# Mutating a minibinder against a Nocardia DUF4440 protein

The target is a DUF4440 domain-containing protein from Nocardia, or possibly one domain of it, and the binder is a 92-residue helical miniprotein.

Target sequence: MNALNDFQARADRDEIEIRGQIDKLVEALGAKDLEAIRQVYTTDVVSFDIEPPLQHAGIAAKLENWARVFRFFETVTYEIRDLTFTVGGDVAFGHAFARLRGTLPSGVTPHGMWVRVTYGMRKIDGAWLIAHDQVSVPLDILSGKGMVELEP

Starting binder: FLGFLSDEEFNKVSEIADELMKELYEEAEGKDIEETAELMVESLREAGEEYGFDEEEVEEAIEDIKALAEKINDFDFLLSRFFYLILYLLRR

Here is the predicted structure of the unmutated complex.
Amino acid sequence: MNALNDFQARADRDEIEIRGQIDKLVEALGAKDLEAIRQVYTTDVVSFDIEPPLQHAGIAAKLENWARVFRFFETVTYEIRDLTFTVGGDVAFGHAFARLRGTLPSGVTPHGMWVRVTYGMRKIDGAWLIAHDQVSVPLDILSGKGMVELEP
Amino acid sequence: FLGFLSDEEFNKVSEIADELMKELYEEAEGKDIEETAELMVESLREAGEEYGFDEEEVEEAIEDIKALAEKINDFDFLLSRFFYLILYLLRR
């Protein structure tokens, strides 16, 4: 019984730390701070984005993708809703809805789209890091089109 | 982001998309959904001629805008769809 309570207390602390890393990611994105973004990911992260290529393998590819986003938009915000995590030892998984919005140089701010996000977390040398993430929208298989208008 | 484009192509797409969005946003001020969709259709046709978009893809984008405008009464959704259609057509 005490081992179960200790396990749960550890998992609760880990979830707080993991949520803190996601908060750091959101803050880093809003600041366009590539080094801060690098610090929340594993070096060998595998990321599945909504658009090609099929994957970004490694943090360098991930950062190159964000750098292009940052060149396209004057400012960006990243919203996360309904973030949940399940923690087990040195691994965790979670999911959320997220929306990236950007203001164009002219001042126009497209509304963006809500995507589903899945996170795979690993605890490495005492730090919780994102080892995998995926974003997606549902595909309408009859039309072949992504459903970009859905809202949580 | 737009990863198949060279840096020069990326910069051009960014500039054109910004210009088209700005023009639409200014022209659509005070208009209803149906009027805004008509402005988007006009913008897609004009951009297709100016930038050489594939005619069939422009037609598909126009039908997408019209169909969405019939289903929703949300300007922000319609404008967001237009933005992604413009990016799709420009990245060719």
């Amino acid at each position: 019984m005490n081992a179960l309570n200790d396990f749960q207390a550890r998992a609760d602390r880990d979830e707080i730390e993991i949520r803190g890393q996601i908060d750091k990611l959101v803050e880093a994105l809003g600041a366009k701070d590539l080094e801060a973004i690098r610090q929340v990911y594993t070096t060998d992260v595998v990321s599945f984005d909504i658009e090609p290529p099929l994957q970004h393998a490694g943090i360098a590819a991930k950062l190159e993708n964000w750098a292009r986003v940052f060149r396209f938009f004057e400012t960006v915000t990243y919203e996360i809703r309904d973030l949940t995590f399940t923690v087990g030892g040195d691994v965790a998984f979670g999911h959320a809805f997220a929306r990236l919005r950007g203001t164009l140089p002219s001042g126009v701010t497209p509304h963006g789209m809500w995507v589903r996000v899945t996170y795979g977390m690993r605890k490495i040398d005492g730090a919780w890091l994102i080892a995998h993430d995926q974003v997606s929208v549902p595909l309408d298989i009859l039309s072949g089109k992504g459903m970009v208008e859905l809202e949580p | 982001f737009l990863g198949f484009l060279s840096d020069e192509e990326f910069n051009k797409v960014s500039e054109i998309a910004d210009e088209l969005m700005k023009e639409l946003y200014e022209e659509a001020e005070g208009k209803d959904i149906e009027e805004t969709a008509e402005l988007m259709v006009e913008s897609l046709r004009e951009a297709g001629e100016e930038y050489g978009f594939d005619e069939e893809e422009v037609e598909e984008a126009i039908e997408d805008i019209k169909a969405l405008a019939e289903k929703i009464n949300d300007f922000d959704f319609l404008l967001s769809r237009f933005f992604y259609l413009i990016l799709y057509l420009l990245r060719r």

The binder's N-terminal loop lies against the target's E51, P52 and helix residues N65 to F72. Binder helix 1 runs from the target's R68 and R71, past F72, to the loop carrying L104 to V108. Helix 4 meets the target's P110 to M113, E149 and E151.

All structures and outcomes here are computed, by comparing predicted interfaces, rather than measured. Each candidate adds mutations to the reference, the best binder so far.

## What do N11D and D76A do?

The candidate comes out level in the prediction, so the reference stays. On helix 1, D11 gains a salt bridge to target R71, while on helix 4, A76 touches target H111 as the aspartate did. The new bridge brings no evident gain in this pairing.

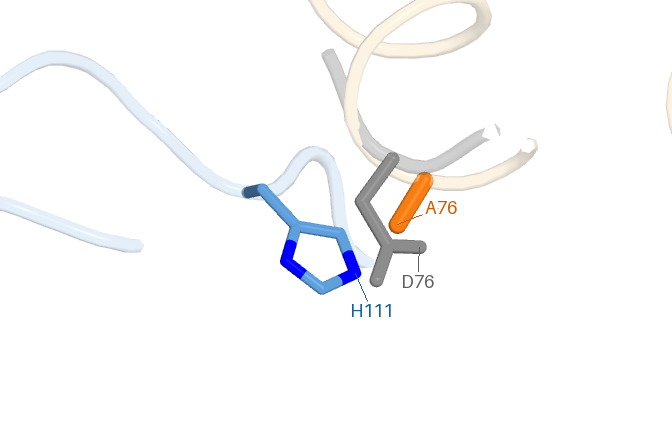
D76A beside target H111, with the old side chain gray, the new one orange and target residues blue. Each close-up shows one of several predicted models, with close polar atoms joined by dashes; the description keeps to bonds found in a majority of the models.

## How do D7S, A17M, D18E and F77L fare?

They come out far behind. M17 settles against target F72, but S7 gives up the salt bridges to target R68 and R71. The longer E18 loses the hydrogen bonds to target S106, and L77 leaves target E149 and E151. Any of these losses could contribute.

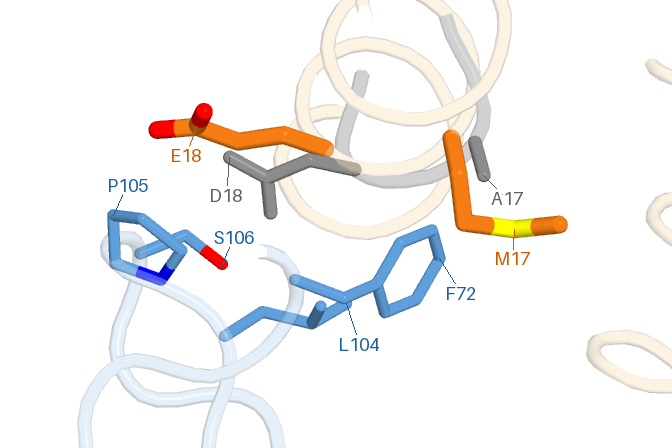
D18E and A17M with target F72, L104, P105 and S106.

## What about F10R and Y25H?

The prediction puts this pair behind. Binder F10 lay against target R68, R71 and F72. Arginine there brings positive charge close to both target arginines, and neighboring binder residues lose bonds to R68. Repulsion seems the likelier cause, since H25 still touches target V108.

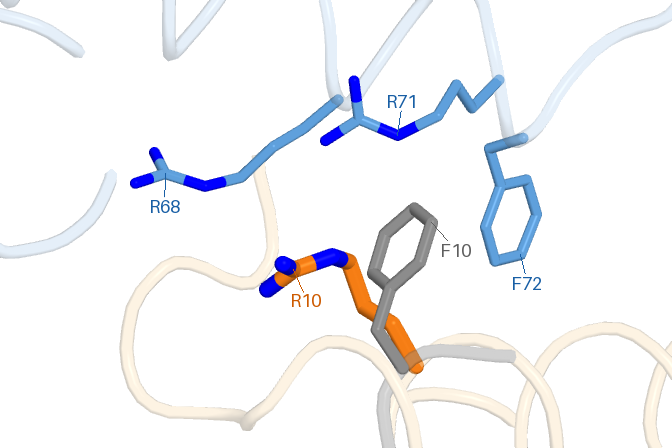
F10R with target R68, R71 and F72.

## Where do F1S, M21A, F77K and Y84M lead?

This candidate lands far behind, with no reliable placement on the target. The original side chains covered target V69 and F72 (F1), L104 and V108 (M21), E149 and E151 (F77), and G112 and M113 (Y84). Changing so much packing at once may be the problem.

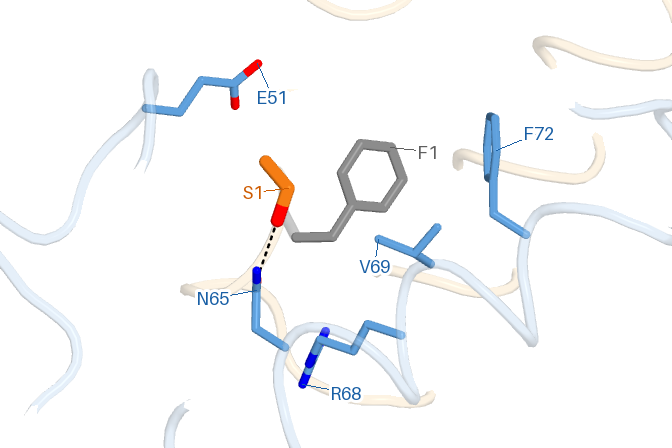
F1S with target E51, N65, R68, V69 and F72.

## What happens with S80D, F83Y and Y84L?

These helix 4 mutations fall far behind. D80 still hydrogen-bonds to the target backbone, but Y83 loses target F73 and L104, and L84 shifts to target V148. The greasy patch around binder position 83 may suit a tyrosine hydroxyl poorly, though that mutation is not tested alone.

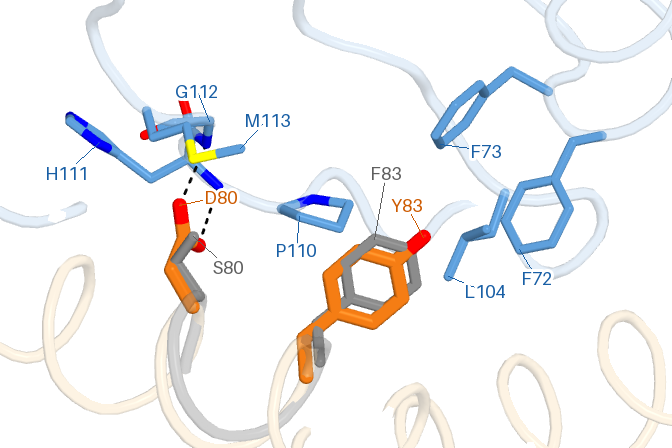
F83Y and S80D with target F72, F73, L104 and P110 to M113.

## How does M21A, S80L and Y84M compare?

It finishes far behind in the prediction. The small A21 no longer reaches target L104, and M84 moves to target V148. Leucine's side chain cannot replace binder S80's hydrogen bond to the backbone of target G112, and it only grazes that loop.

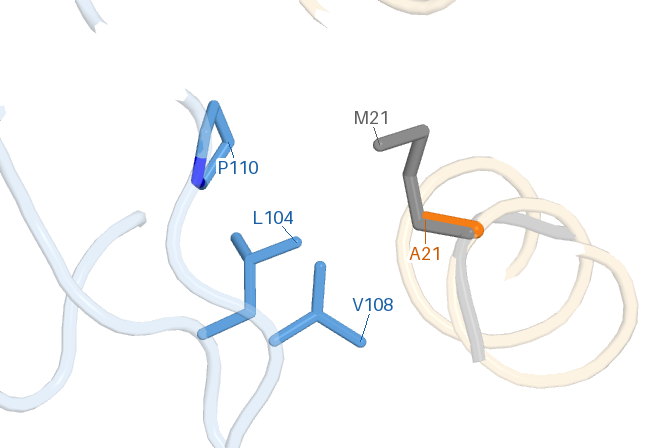
M21A with target L104, V108 and P110.

## What comes of F1S, S14A and F77K?

The candidate comes out behind. A14 stays on target F72, and K77 forms a salt bridge to target E151. S1, however, abandons target R68, V69 and F72 for P52, and binder L2 also loses contacts. A loosened N-terminal loop is a plausible explanation.

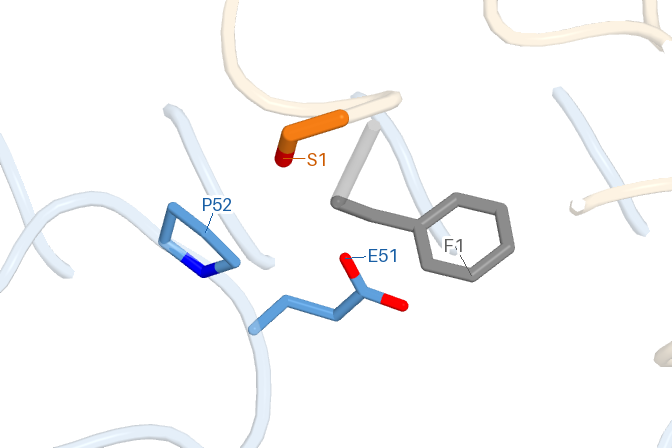
F1S near target E51 and P52, with the old binder laid onto the new pose.

## And L2E, F4Y, D64E and F77W?

Together they drop far behind. Y4 and E64 keep their predecessors' contacts, and W77 hydrogen-bonds to target E151. But E2 loses its backbone bonds to target E51 and R68, and both it and binder F1 leave target F72. Again, the disturbed loop may be responsible.

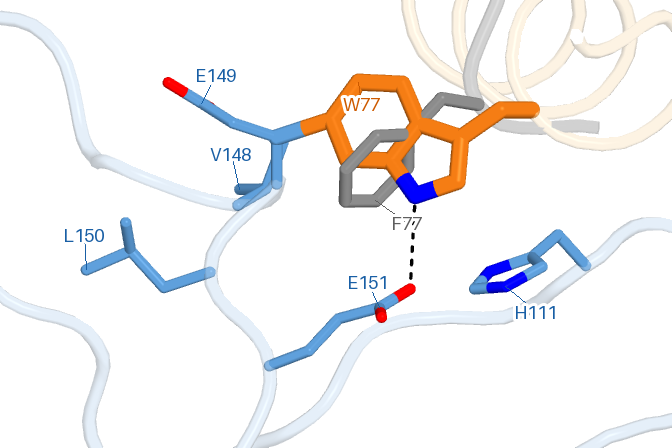
F77W with target H111 and V148 to E151.

## What do D76F, F77K, S80L and Y84M do?

The prediction leaves them far behind and cannot place the binder with confidence. All sit on the helix 4 face that met target H111 to M113, E149 and E151. Without a dependable pose, the contacts cannot single out a cause.

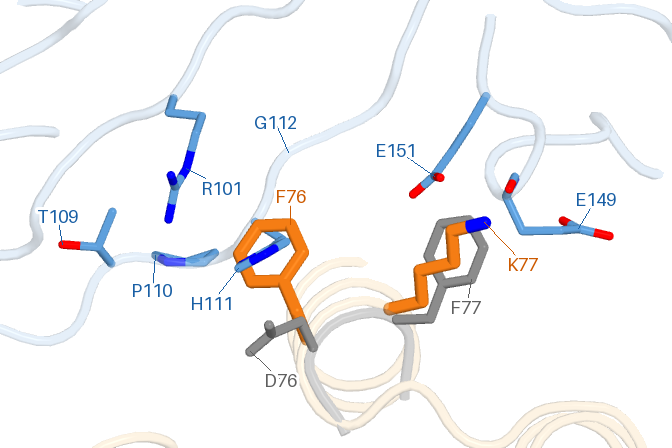
F77K and D76F near target H111, E149 and E151, with the candidate laid onto the reference's pose.

## How do D18F and K22T fare?

This pair ends up behind. F18 spreads over target F72, L104 and P105, and T22 still touches target S106. The aspartate's hydrogen bonds to S106 are gone, though, and binder M21 slips off target V108. The added nonpolar contact apparently does not compensate.

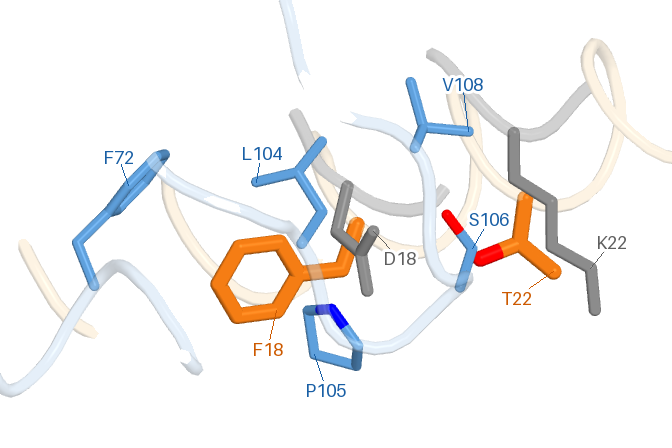
D18F and K22T with target F72, L104, P105, S106 and V108.

## What about D18N and S80A?

They too come out behind. N18 preserves the hydrogen bonds to target S106, whereas A80 loses the one to target G112. That points toward binder position 80, although removing the charge at 18 could also matter.

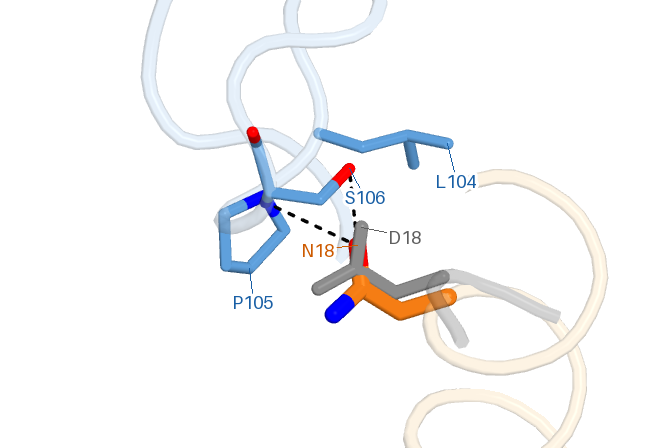
D18N with target L104, P105 and S106.

## Where do N11D and F77K lead?

This candidate comes out ahead in the prediction and becomes the reference. D11 pairs with target R71, and K77 puts a positive charge beside target E151, where phenylalanine offered only packing. N11D made no difference alongside D76A, so K77 or the combination may supply the gain. Earlier candidates with F77K also changed other interface residues.

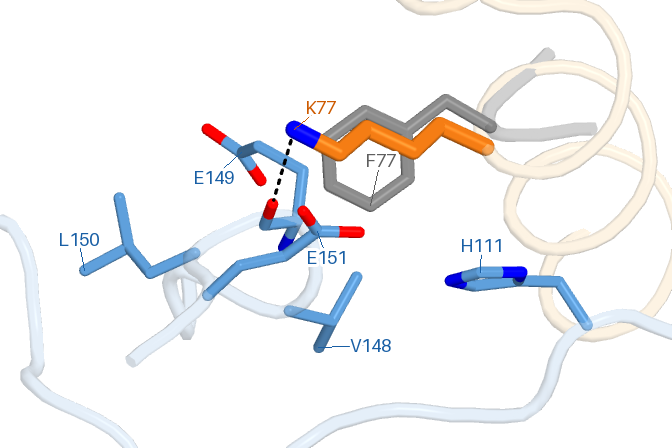
F77K with target H111 and V148 to E151.

## What happens with G3Q, S14A and S80Q?

The trio moves ahead, and all are carried forward. Where glycine hardly reached the target, Q3 rests on P53 and hydrogen-bonds to N65. A14 stays against target F72, and Q80 keeps serine's bond to the target G112 backbone. Q3's new contacts are an appealing explanation, but nothing isolates them.

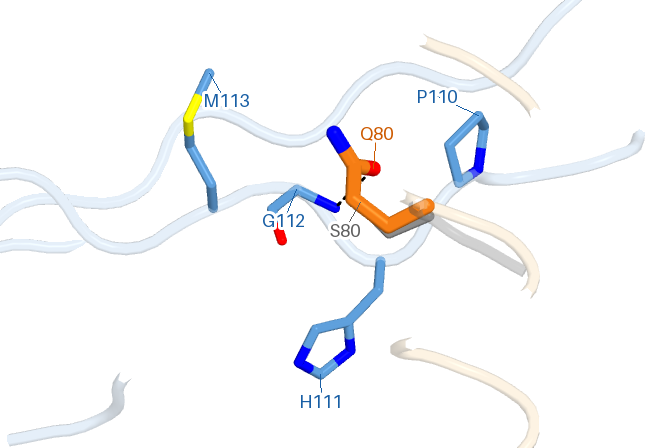
S80Q with target P110, H111, G112 and M113.

## How does Q3H, L5D, D64E and L68V compare?

It draws level, leaving the reference unchanged. H3 loses target P53 and N65, D5 loses a backbone bond to target R68, and E64 keeps a salt bridge to target K145. Binder V68 leaves target E149, which binder I72 now touches. The contacts do not explain why these losses cost so little.

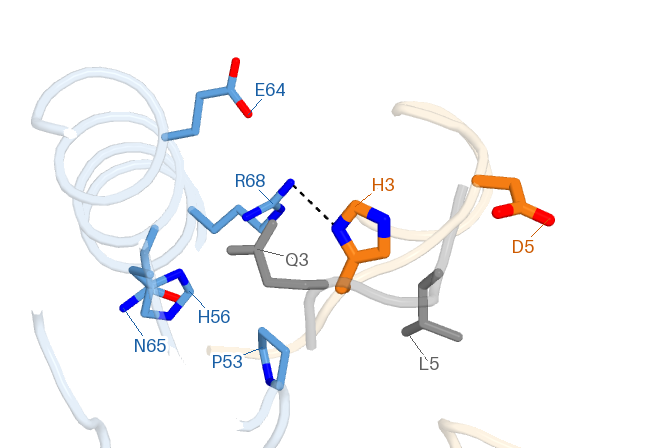
Q3H and L5D with target P53, H56, E64, N65 and R68.

## What comes of F1S, F4Q and L79I?

The prediction places this candidate behind. S1 again trades the patch around target F72 for P52, Q4 leaves P52, and I79 loses a faint contact with target V108. Every candidate with F1S trails, which suggests the aromatic ring matters.

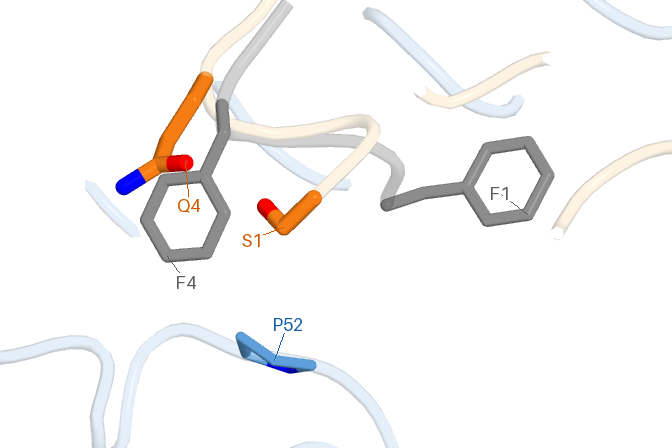
F1S and F4Q near target P52, with the old binder laid onto the new pose.

## And F4Q, L39I, L68K and Y84M?

This set comes out ahead and becomes the reference. On binder helix 3, K68 turns simple packing against target E149 into a salt bridge, a plausible source of the gain. Binder Q80 also adds a bond to the target H111 backbone. I39 makes no lasting target contact, while Q4 and M84 only brush target P52 and M113. Both F4Q and Y84M appeared in trailing candidates, but are evidently tolerated here.

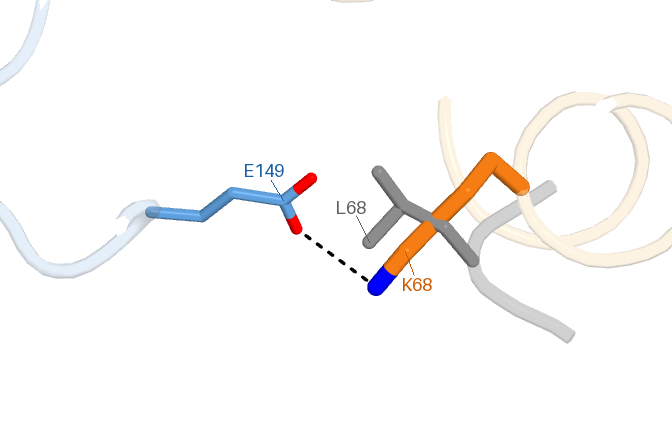
L68K with target E149.

## The resulting design

That last candidate is the overall best, far ahead of the start and with a confidently predicted interface. It carries G3Q, F4Q, N11D, S14A, L39I, L68K, F77K, S80Q and Y84M.

Final binder: FLQQLSDEEFDKVAEIADELMKELYEEAEGKDIEETAEIMVESLREAGEEYGFDEEEVEEAIEDIKAKAEKINDFDKLLQRFFMLILYLLRR

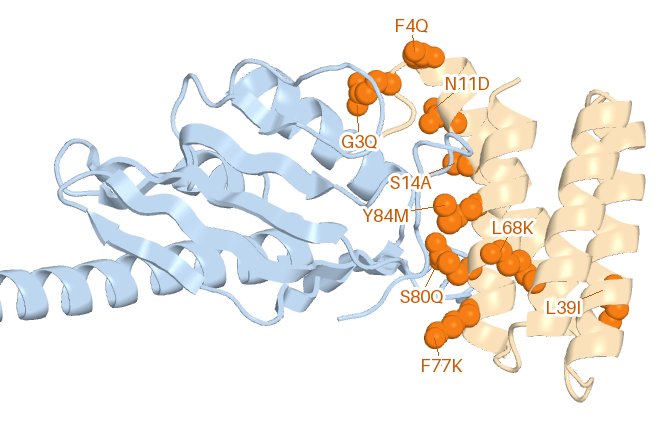
The final complex, with the target pale blue, the binder pale orange and the mutated side chains as orange spheres.

## What this target wants

The predictions favor nonpolar cover around target F72, supplied by binder F1, F10, F83 and L87, with M21 against target L104 and V108. They also favor complementary charges: acids at binder 7 and 11 facing target R68 and R71, and lysines at binder 68 and 77 facing target E149 and E151.

Hydrogen bonds complete the predicted interface, with binder D18 on target S106 and glutamines at 3 and 80 reaching target N65 and the H111–G112 backbone. Binder positions 4 and 84 can do without aromatic rings.

Since mutations came in groups, the cautions are inferences. The predictions disfavor serine at binder 1, glutamate at 2, positive charge at 10, replacing D18, shrinking M21, nonpolar side chains at 80 and tyrosine at 83.